Designing a nanobody against a thermostable hemolysin

A tyrosine stands on a helical stretch of the thermostable hemolysin from Alteromonadaceae, with a glutamate beside it and two prolines a little further along. This surface is the site for a nanobody of 115 residues. Nothing here is measured in a lab: every structure and every outcome is a computed prediction.

The target sequence is: MLSTIQPVSEQLSRLRVPRKGSTVVPAASLPTLQVVNQQSTKRKTIENHIAKGFNQAYQADITEFMPVLVALGGNNIEAALGIRTGNEKMFVETYFPDSLEQALSDNGIHCPRHRLAEIGNLYSKSSRYTMPLLLLTAMGLFQQHISVLVFTATTRLQRMMEHGGLALHYLTDADETRLGEPKQNWGTYYQTGPKVVAAKVADIIQLTLDNPKLRTGYEQFAPLAPAFSAQLGAQL

The starting nanobody is: QVQLVESGGGLVQAGGSLRLSCAASGFTSPFFVMAWYRQAPGKEREWVAAIYLSSDSTKYADSVKGRFTISRDNAKNTVYLQMNSLKPEDTAVYYCYVGGILNYWGQGTQVTVSA

Computed backbone of the complex, before any changes:
Amino acid sequence: MLSTIQPVSEQLSRLRVPRKGSTVVPAASLPTLQVVNQQSTKRKTIENHIAKGFNQAYQADITEFMPVLVALGGNNIEAALGIRTGNEKMFVETYFPDSLEQALSDNGIHCPRHRLAEIGNLYSKSSRYTMPLLLLTAMGLFQQHISVLVFTATTRLQRMMEHGGLALHYLTDADETRLGEPKQNWGTYYQTGPKVVAAKVADIIQLTLDNPKLRTGYEQFAPLAPAFSAQLGAQL
Amino acid sequence: QVQLVESGGGLVQAGGSLRLSCAASGFTSPFFVMAWYRQAPGKEREWVAAIYLSSDSTKYADSVKGRFTISRDNAKNTVYLQMNSLKPEDTAVYYCYVGGILNYWGQGTQVTVSA
């Protein structure tokens, strides 16, 4: 299972506060939000969106997905990601020589497993929805008592998020050789230098409050948060 | 402590108008959005309208566009929903929502539109 976040810099550069001369924003419907498990009739459409994106980006041929998938965009999906909680073994744990808990502790993060979530399967056709989806997911997971997100990020993604002010905690390298019998479905993904990192949900929220571009981007989608948090609670 | 107090609901004939109000108090940090939702008997709560605090821009559900107007009074942290050309399908409990770090809801106010 591929656990990466698409490059954030591309998405952040397109998430702008309205310019001073842009006081009139066209009215638009809120995008359709879908939160699905493995039994949902809509799940295959979301899986296909993610698989196509990873194939285009990495020549990857992924066939395994997170137990919970989230999508914005109804029948014409614009962005999607996958979620798994620490209540089960997470895919990124495969990379650890010791344990995820030890790596978190070495970073001063003391978090019980039920408050951890793994984020993966991130793909977006449009930068318009990617950052809002990430922020909406962080806010929704916060309301489900998740404190720490764990995910795999390329070196470029890490630098970009840290430049944007988010503290990322390096946990381990995403070393392909630790997968055991490797599935050659990842294409060129591991050439991106991926690392397993953690982010505190509170830091993401604080960054959103402190950064007008992120706040403005999130607020447009905030009315989706009640339904999203409830659907996450039912699926996690 | 956060408090949301709705008012202005009631019974009205189809084609009529109502104005809902929601006064928000007790916030110690900025919120992102104020919005109205509604819930008809036996249905899920659905979004109706939102006003975004950074820009004062507004958005509406397709079912209410052109009939409903959301606005706010920044000095009083109060949001309004002007509902014109009401239809029996608009019958619902209307909830004030404030989106900050958490989701905050009012108690709801009943709107009943008779044929």

Numbering runs sequentially along each chain and follows no antibody scheme. In the starting model, the binder's CDR1 loop lies against target Y218 and its neighbours, CDR2 meets target E219, Q220 and P223, and CDR3 reaches target F142 and Q143. Binder framework residues Y37, W47 and W105 cover the target prolines P223 and P226. Each round is compared with the reference, meaning the best design so far.

The first round makes S54->R/I101->S. In CDR2, S54 hydrogen-bonds to target E219, while I101 in CDR3 rests against target F142 and I205. Would this variant be predicted to bind better or worse than the reference? Worse, so the starting design stays. No reliable pose emerges. Serine may be too small and polar for the hydrophobic patch, and arginine may be too long to replace the serine's hydrogen bond despite its complementary charge, but the two effects cannot be separated.

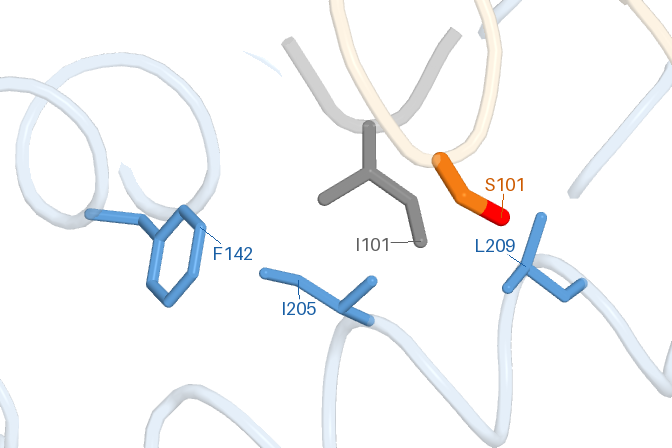
I101->S is laid onto the earlier pose near target F142, I205 and L209, with the old side chain gray, the new one orange and target residues blue. Each close-up shows one of several predicted models, with close polar atoms joined by dashes; a bond that most other predictions lack is treated as absent in the text.

Next comes P30->S/F31->D in CDR1. Binder P30 only grazes target L209, and F31 has no lasting contact. What verdict describes the predicted effect on binding? Improvement, and a large one, so both substitutions enter the reference.

Binder S30 now sits against target L209, and the backbones of binder S29 and D31 hydrogen-bond to target R215. Further away, binder S55 bonds to target E219 and the G100 backbone to target Y218, while F32 loses its packing with target M139 and L102 with target Q143. Removing proline may let the loop settle, and aspartate may suit the neighbourhood of an arginine better than an idle aromatic ring does. The credit belongs to the pair.

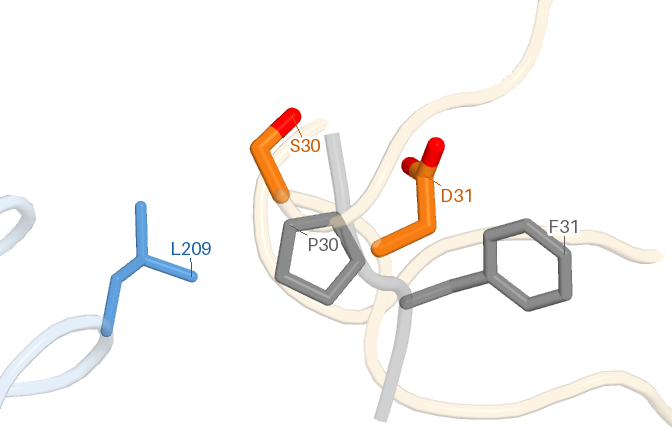
P30->S/F31->D is shown beside target L209.

Now consider F32->V/K59->I. The ring of F32 in CDR1 lies among target T208, L209, R215, Y218 and E219, and K59 in CDR2 leans on target L30. Can this pair be regarded as beneficial? No, it is predicted to be strongly detrimental and is set aside. The variant has no dependable placement. Valine probably cannot fill the space of the ring, though losing the lysine may also matter.

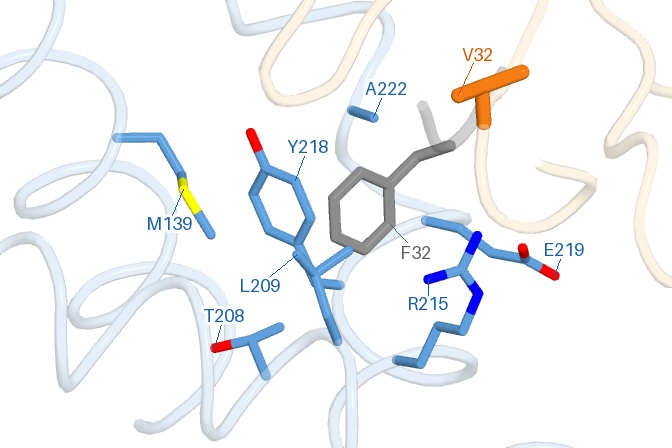
F32->V is laid onto the earlier pose among target residues including L209, R215, Y218 and E219.

G100->F/I101->Y puts aromatic rings into CDR3. In the reference, the G100 backbone bonds to target Y218, while I101 touches target M139, F142, I205 and L209 and bonds through its backbone to target Q143. Would binding be left unaffected? No, it is expected to drop sharply, and the reference stands. With no trustworthy pose to inspect, one plausible reading is that two rings overcrowd a closely fitted loop.

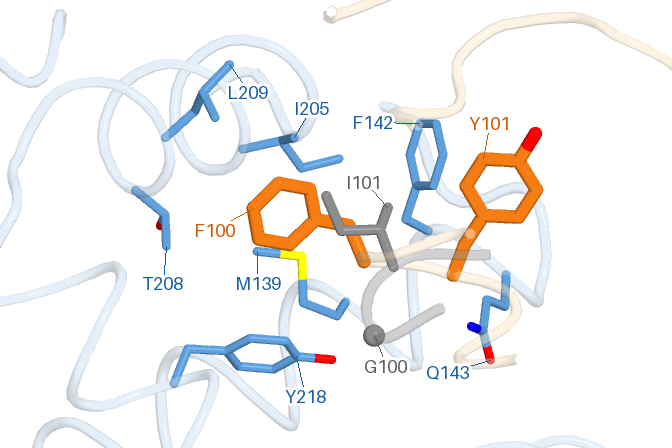
G100->F/I101->Y is shown with target residues including M139, F142, I205 and Y218.

F32->I/Y52->A takes two rings away. Binder F32 occupies the patch around target Y218, and Y52 in CDR2 lies along target E219, Q220 and P223, hydrogen-bonding to the Q220 backbone. Is binding lost? Yes, predicted binding declines steeply, and neither substitution is kept. The complex is too uncertain to read. Alanine can supply neither the surface nor the hydroxyl of tyrosine, and branched isoleucine may be a poor substitute for a flat ring.

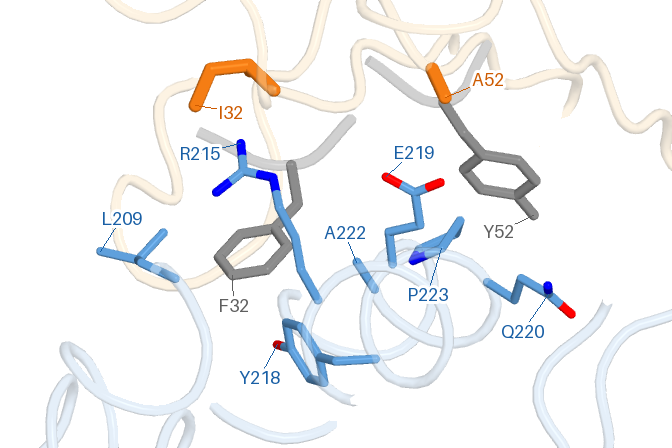
F32->I/Y52->A is laid onto the earlier pose near target R215, Y218, E219, Q220 and P223.

G100->D changes only the CDR3 glycine whose backbone bonds to target Y218. Should it bind better or worse than the reference? Far worse in the prediction, so glycine stays. No convincing pose is found, but here the penalty belongs to one position. The loop may need glycine's flexibility or its lack of a side chain, either of which would also fit the phenylalanine variant. A charge near target M139 and L209 could add to the cost.

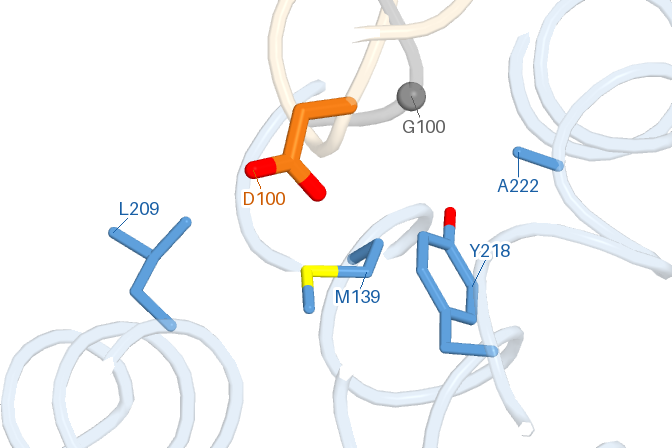
G100->D is laid onto the earlier pose beside target M139, L209, Y218 and A222.

Also in CDR3 is Y97->W/I101->V. Binder Y97 rests on target P226, and I101 covers target M139, F142, I205 and L209. Does this pair benefit engagement of the target? No, it is computed to be very harmful and is dropped.

Binder W97 spreads across target A222, P223 and P226. V101 keeps target I205, L209 and the backbone bond to Q143, but no longer reaches M139 or F142. Binder K65 gains contact with target A27, while S55 loses its bond to target E219 and N103 its contact with target P226. The shorter valine may underfill its patch, the larger tryptophan may disturb its neighbours, or both.

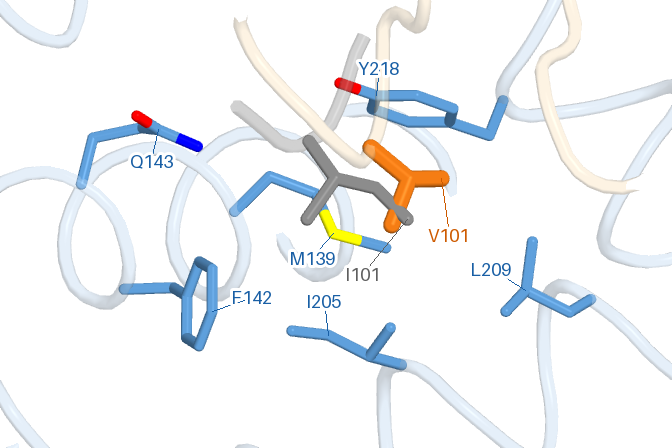
I101->V is shown with target M139, F142, Q143, I205, L209 and Y218.

F32->A/V33->F moves the CDR1 ring along by one position. Binder F32 sits by target R215 and Y218, and V33 touches target A222. Is it true that binding would be unaffected? No, modelled binding falls a long way, and the reference is unchanged. The binder finds no clear position. The exchange probably leaves a gap at position 32 while forcing bulk into a tight space at 33.

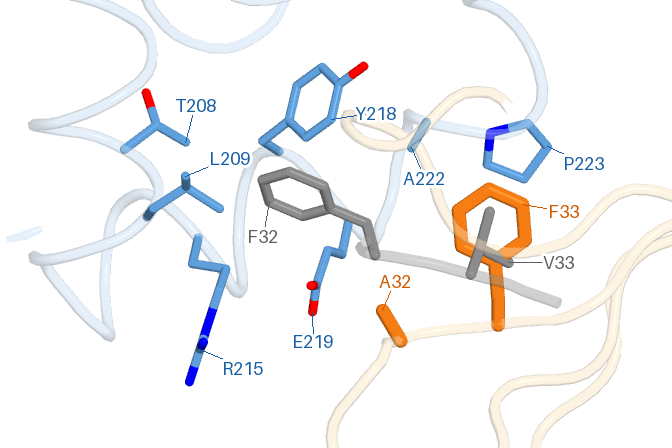
F32->A/V33->F is shown near target residues including R215, Y218, A222 and P223.

D31->E/F32->Y adds a methylene and a hydroxyl to CDR1. Binder D31 bonds through its backbone to target R215, and F32 lies between target L209, Y218 and their neighbours. Does this cost any binding? Yes, the predicted loss is large, and the pair is discarded. There is no reliable structure to explain it. The hydroxyl may lack room or a partner, but the longer glutamate cannot be cleared of blame.

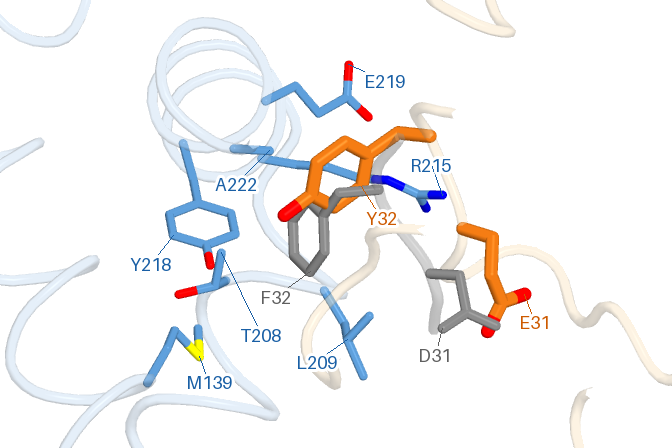
D31->E/F32->Y is shown with target residues including L209, R215, Y218 and E219.

L53->Y alters a CDR2 residue that only brushes target E219. Would the variant be expected to bind better or worse? Much worse, so leucine is retained. The pose is uncertain, and such a faint original contact does not explain the result. Leucine might help shape the loop that presents binder Y52 and S54.

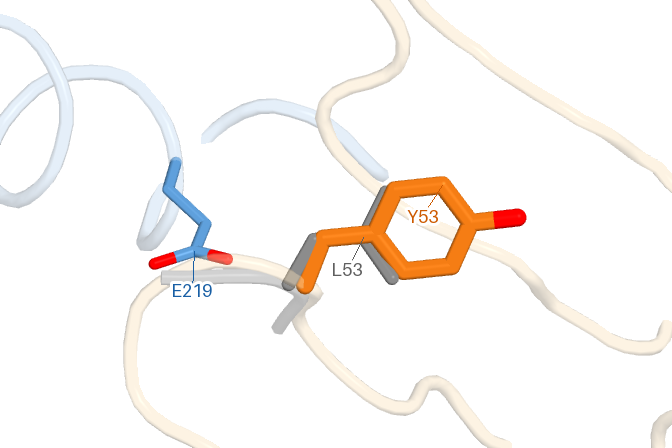
L53->Y is shown beside target E219.

V33->T replaces a methyl group with a hydroxyl where CDR1 meets target A222. What happens to predicted binding? Decline, and a severe one, so valine remains. The variant cannot be placed with confidence. Because threonine and valine are nearly the same shape, polarity is the likely cause: an alanine side chain offers a buried hydroxyl nothing to bond with.

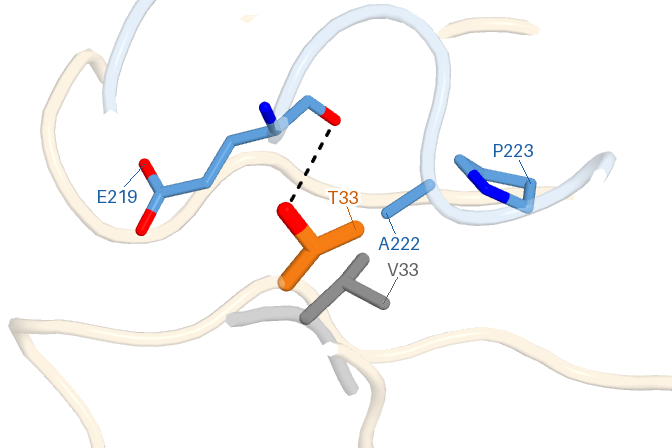
V33->T is shown with target E219, A222 and P223.

N103->W changes a CDR3 residue that hydrogen-bonds to target Q143 and touches target P226. Can it be counted as beneficial? No, the prediction is strongly unfavorable, and asparagine is kept. No settled pose results. Tryptophan probably cannot reproduce the small amide's bond, and it may be too bulky for the space.

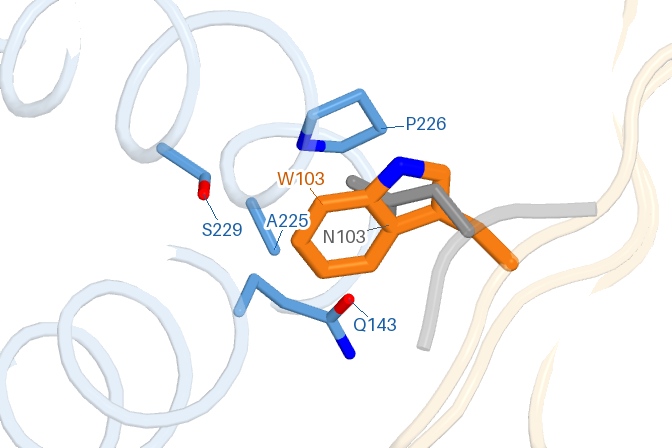
N103->W is shown near target Q143, A225, P226 and S229.

Y97->V shrinks the CDR3 residue that rests on target P226. Would this leave binding as it is? No, binding is predicted to rise, and the variant becomes the reference.

Binder V97 still touches target P226, and the pose shifts. Binder F32 gains contact with target A222, V33 with target P223 and Y37 with target A227. In exchange, binder S30 leaves target L209, F32 leaves target T208, and D31 loses its backbone bond to target R215. A smaller side chain may let the nanobody sit closer to the proline-bearing helix, which would also fit the poor showing of the pair containing W97.

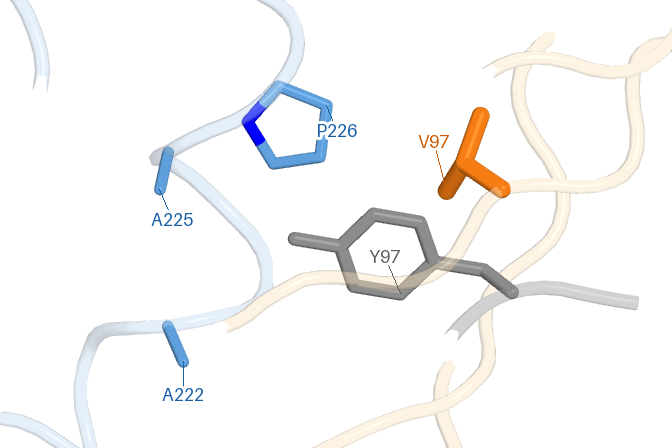
Y97->V is shown with target A222, A225 and P226.

V33->L/G99->E is made on this new reference. Binder V33 now touches target A222 and P223, and G99 in CDR3 lightly skims target A222 and P226. Is binding lost here? Yes, computed binding falls heavily, and the pair is not carried forward. No firm pose is available, but both substitutions add bulk facing the same helix, and one adds a charge, so crowding is a reasonable guess.

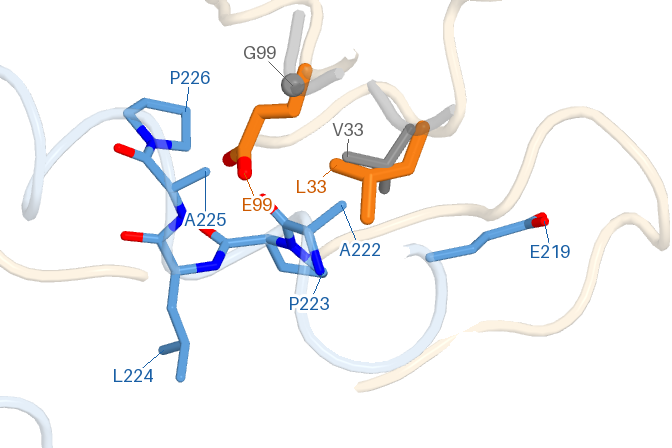
V33->L/G99->E is laid onto the earlier pose near target residues including A222, P223 and P226.

F32->L/V33->S makes both CDR1 side chains smaller. Binder F32 contacts target R215, Y218, E219 and A222, and V33 contacts target A222 and P223. Would this bind better or worse than the reference? Far worse, by prediction, and the reference holds. L32 keeps target Y218, E219 and A222 but misses R215, while S33 keeps only target P223. Binder Y37 also loses its packing with target P226, and W47 with target P223. Together the smaller residues seem to loosen the fit beyond their own loop.

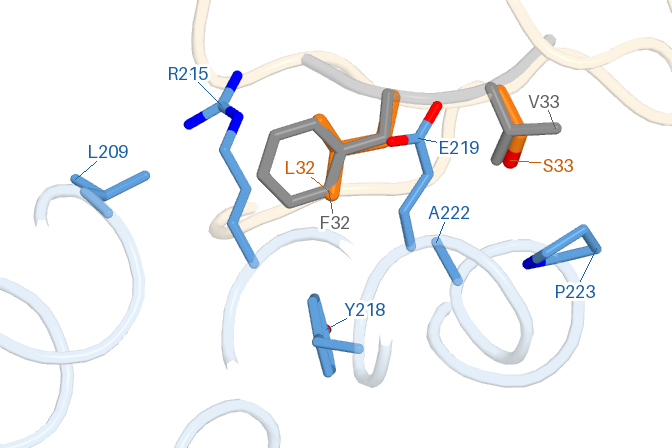
F32->L/V33->S is shown with target L209, R215, Y218, E219, A222 and P223.

The best design overall carries P30->S/F31->D/Y97->V. Its interface is modelled with confidence, and it is predicted to bind far better than the start.

Its sequence is: QVQLVESGGGLVQAGGSLRLSCAASGFTSSDFVMAWYRQAPGKEREWVAAIYLSSDSTKYADSVKGRFTISRDNAKNTVYLQMNSLKPEDTAVYYCVVGGILNYWGQGTQVTVSA

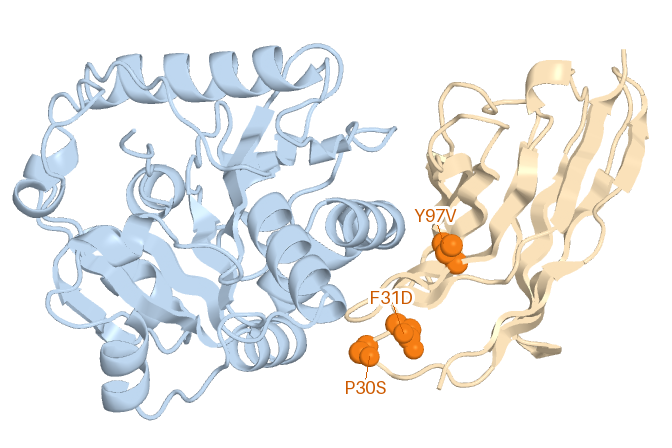
The whole final complex is shown with the target pale blue, the binder pale orange and the side chains that differ from the start as orange spheres.

What, then, does this target want from a binder? The predictions favor a close, mostly nonpolar fit over target A222, P223 and P226, made by compact valines at binder positions 33 and 97 and surrounded by binder Y37, W47, Y52 and W105. They also favor keeping phenylalanine at 32 against target Y218 and isoleucine at 101 against target M139, F142, I205 and L209, although those two positions are only ever changed alongside another.

Polar contacts complete the modelled interface: the binder's S29 backbone with target R215, S54 with target E219, K59 with the backbone of target A27 and A28, and N103 with target Q143. The predictions prefer serine and aspartate together at binder positions 30 and 31, leucine at 53 and glycine at 100. They argue against a polar group at 33, an acidic side chain at 100, a large ring at 53 or 103 and, less directly, added bulk facing the target's prolines.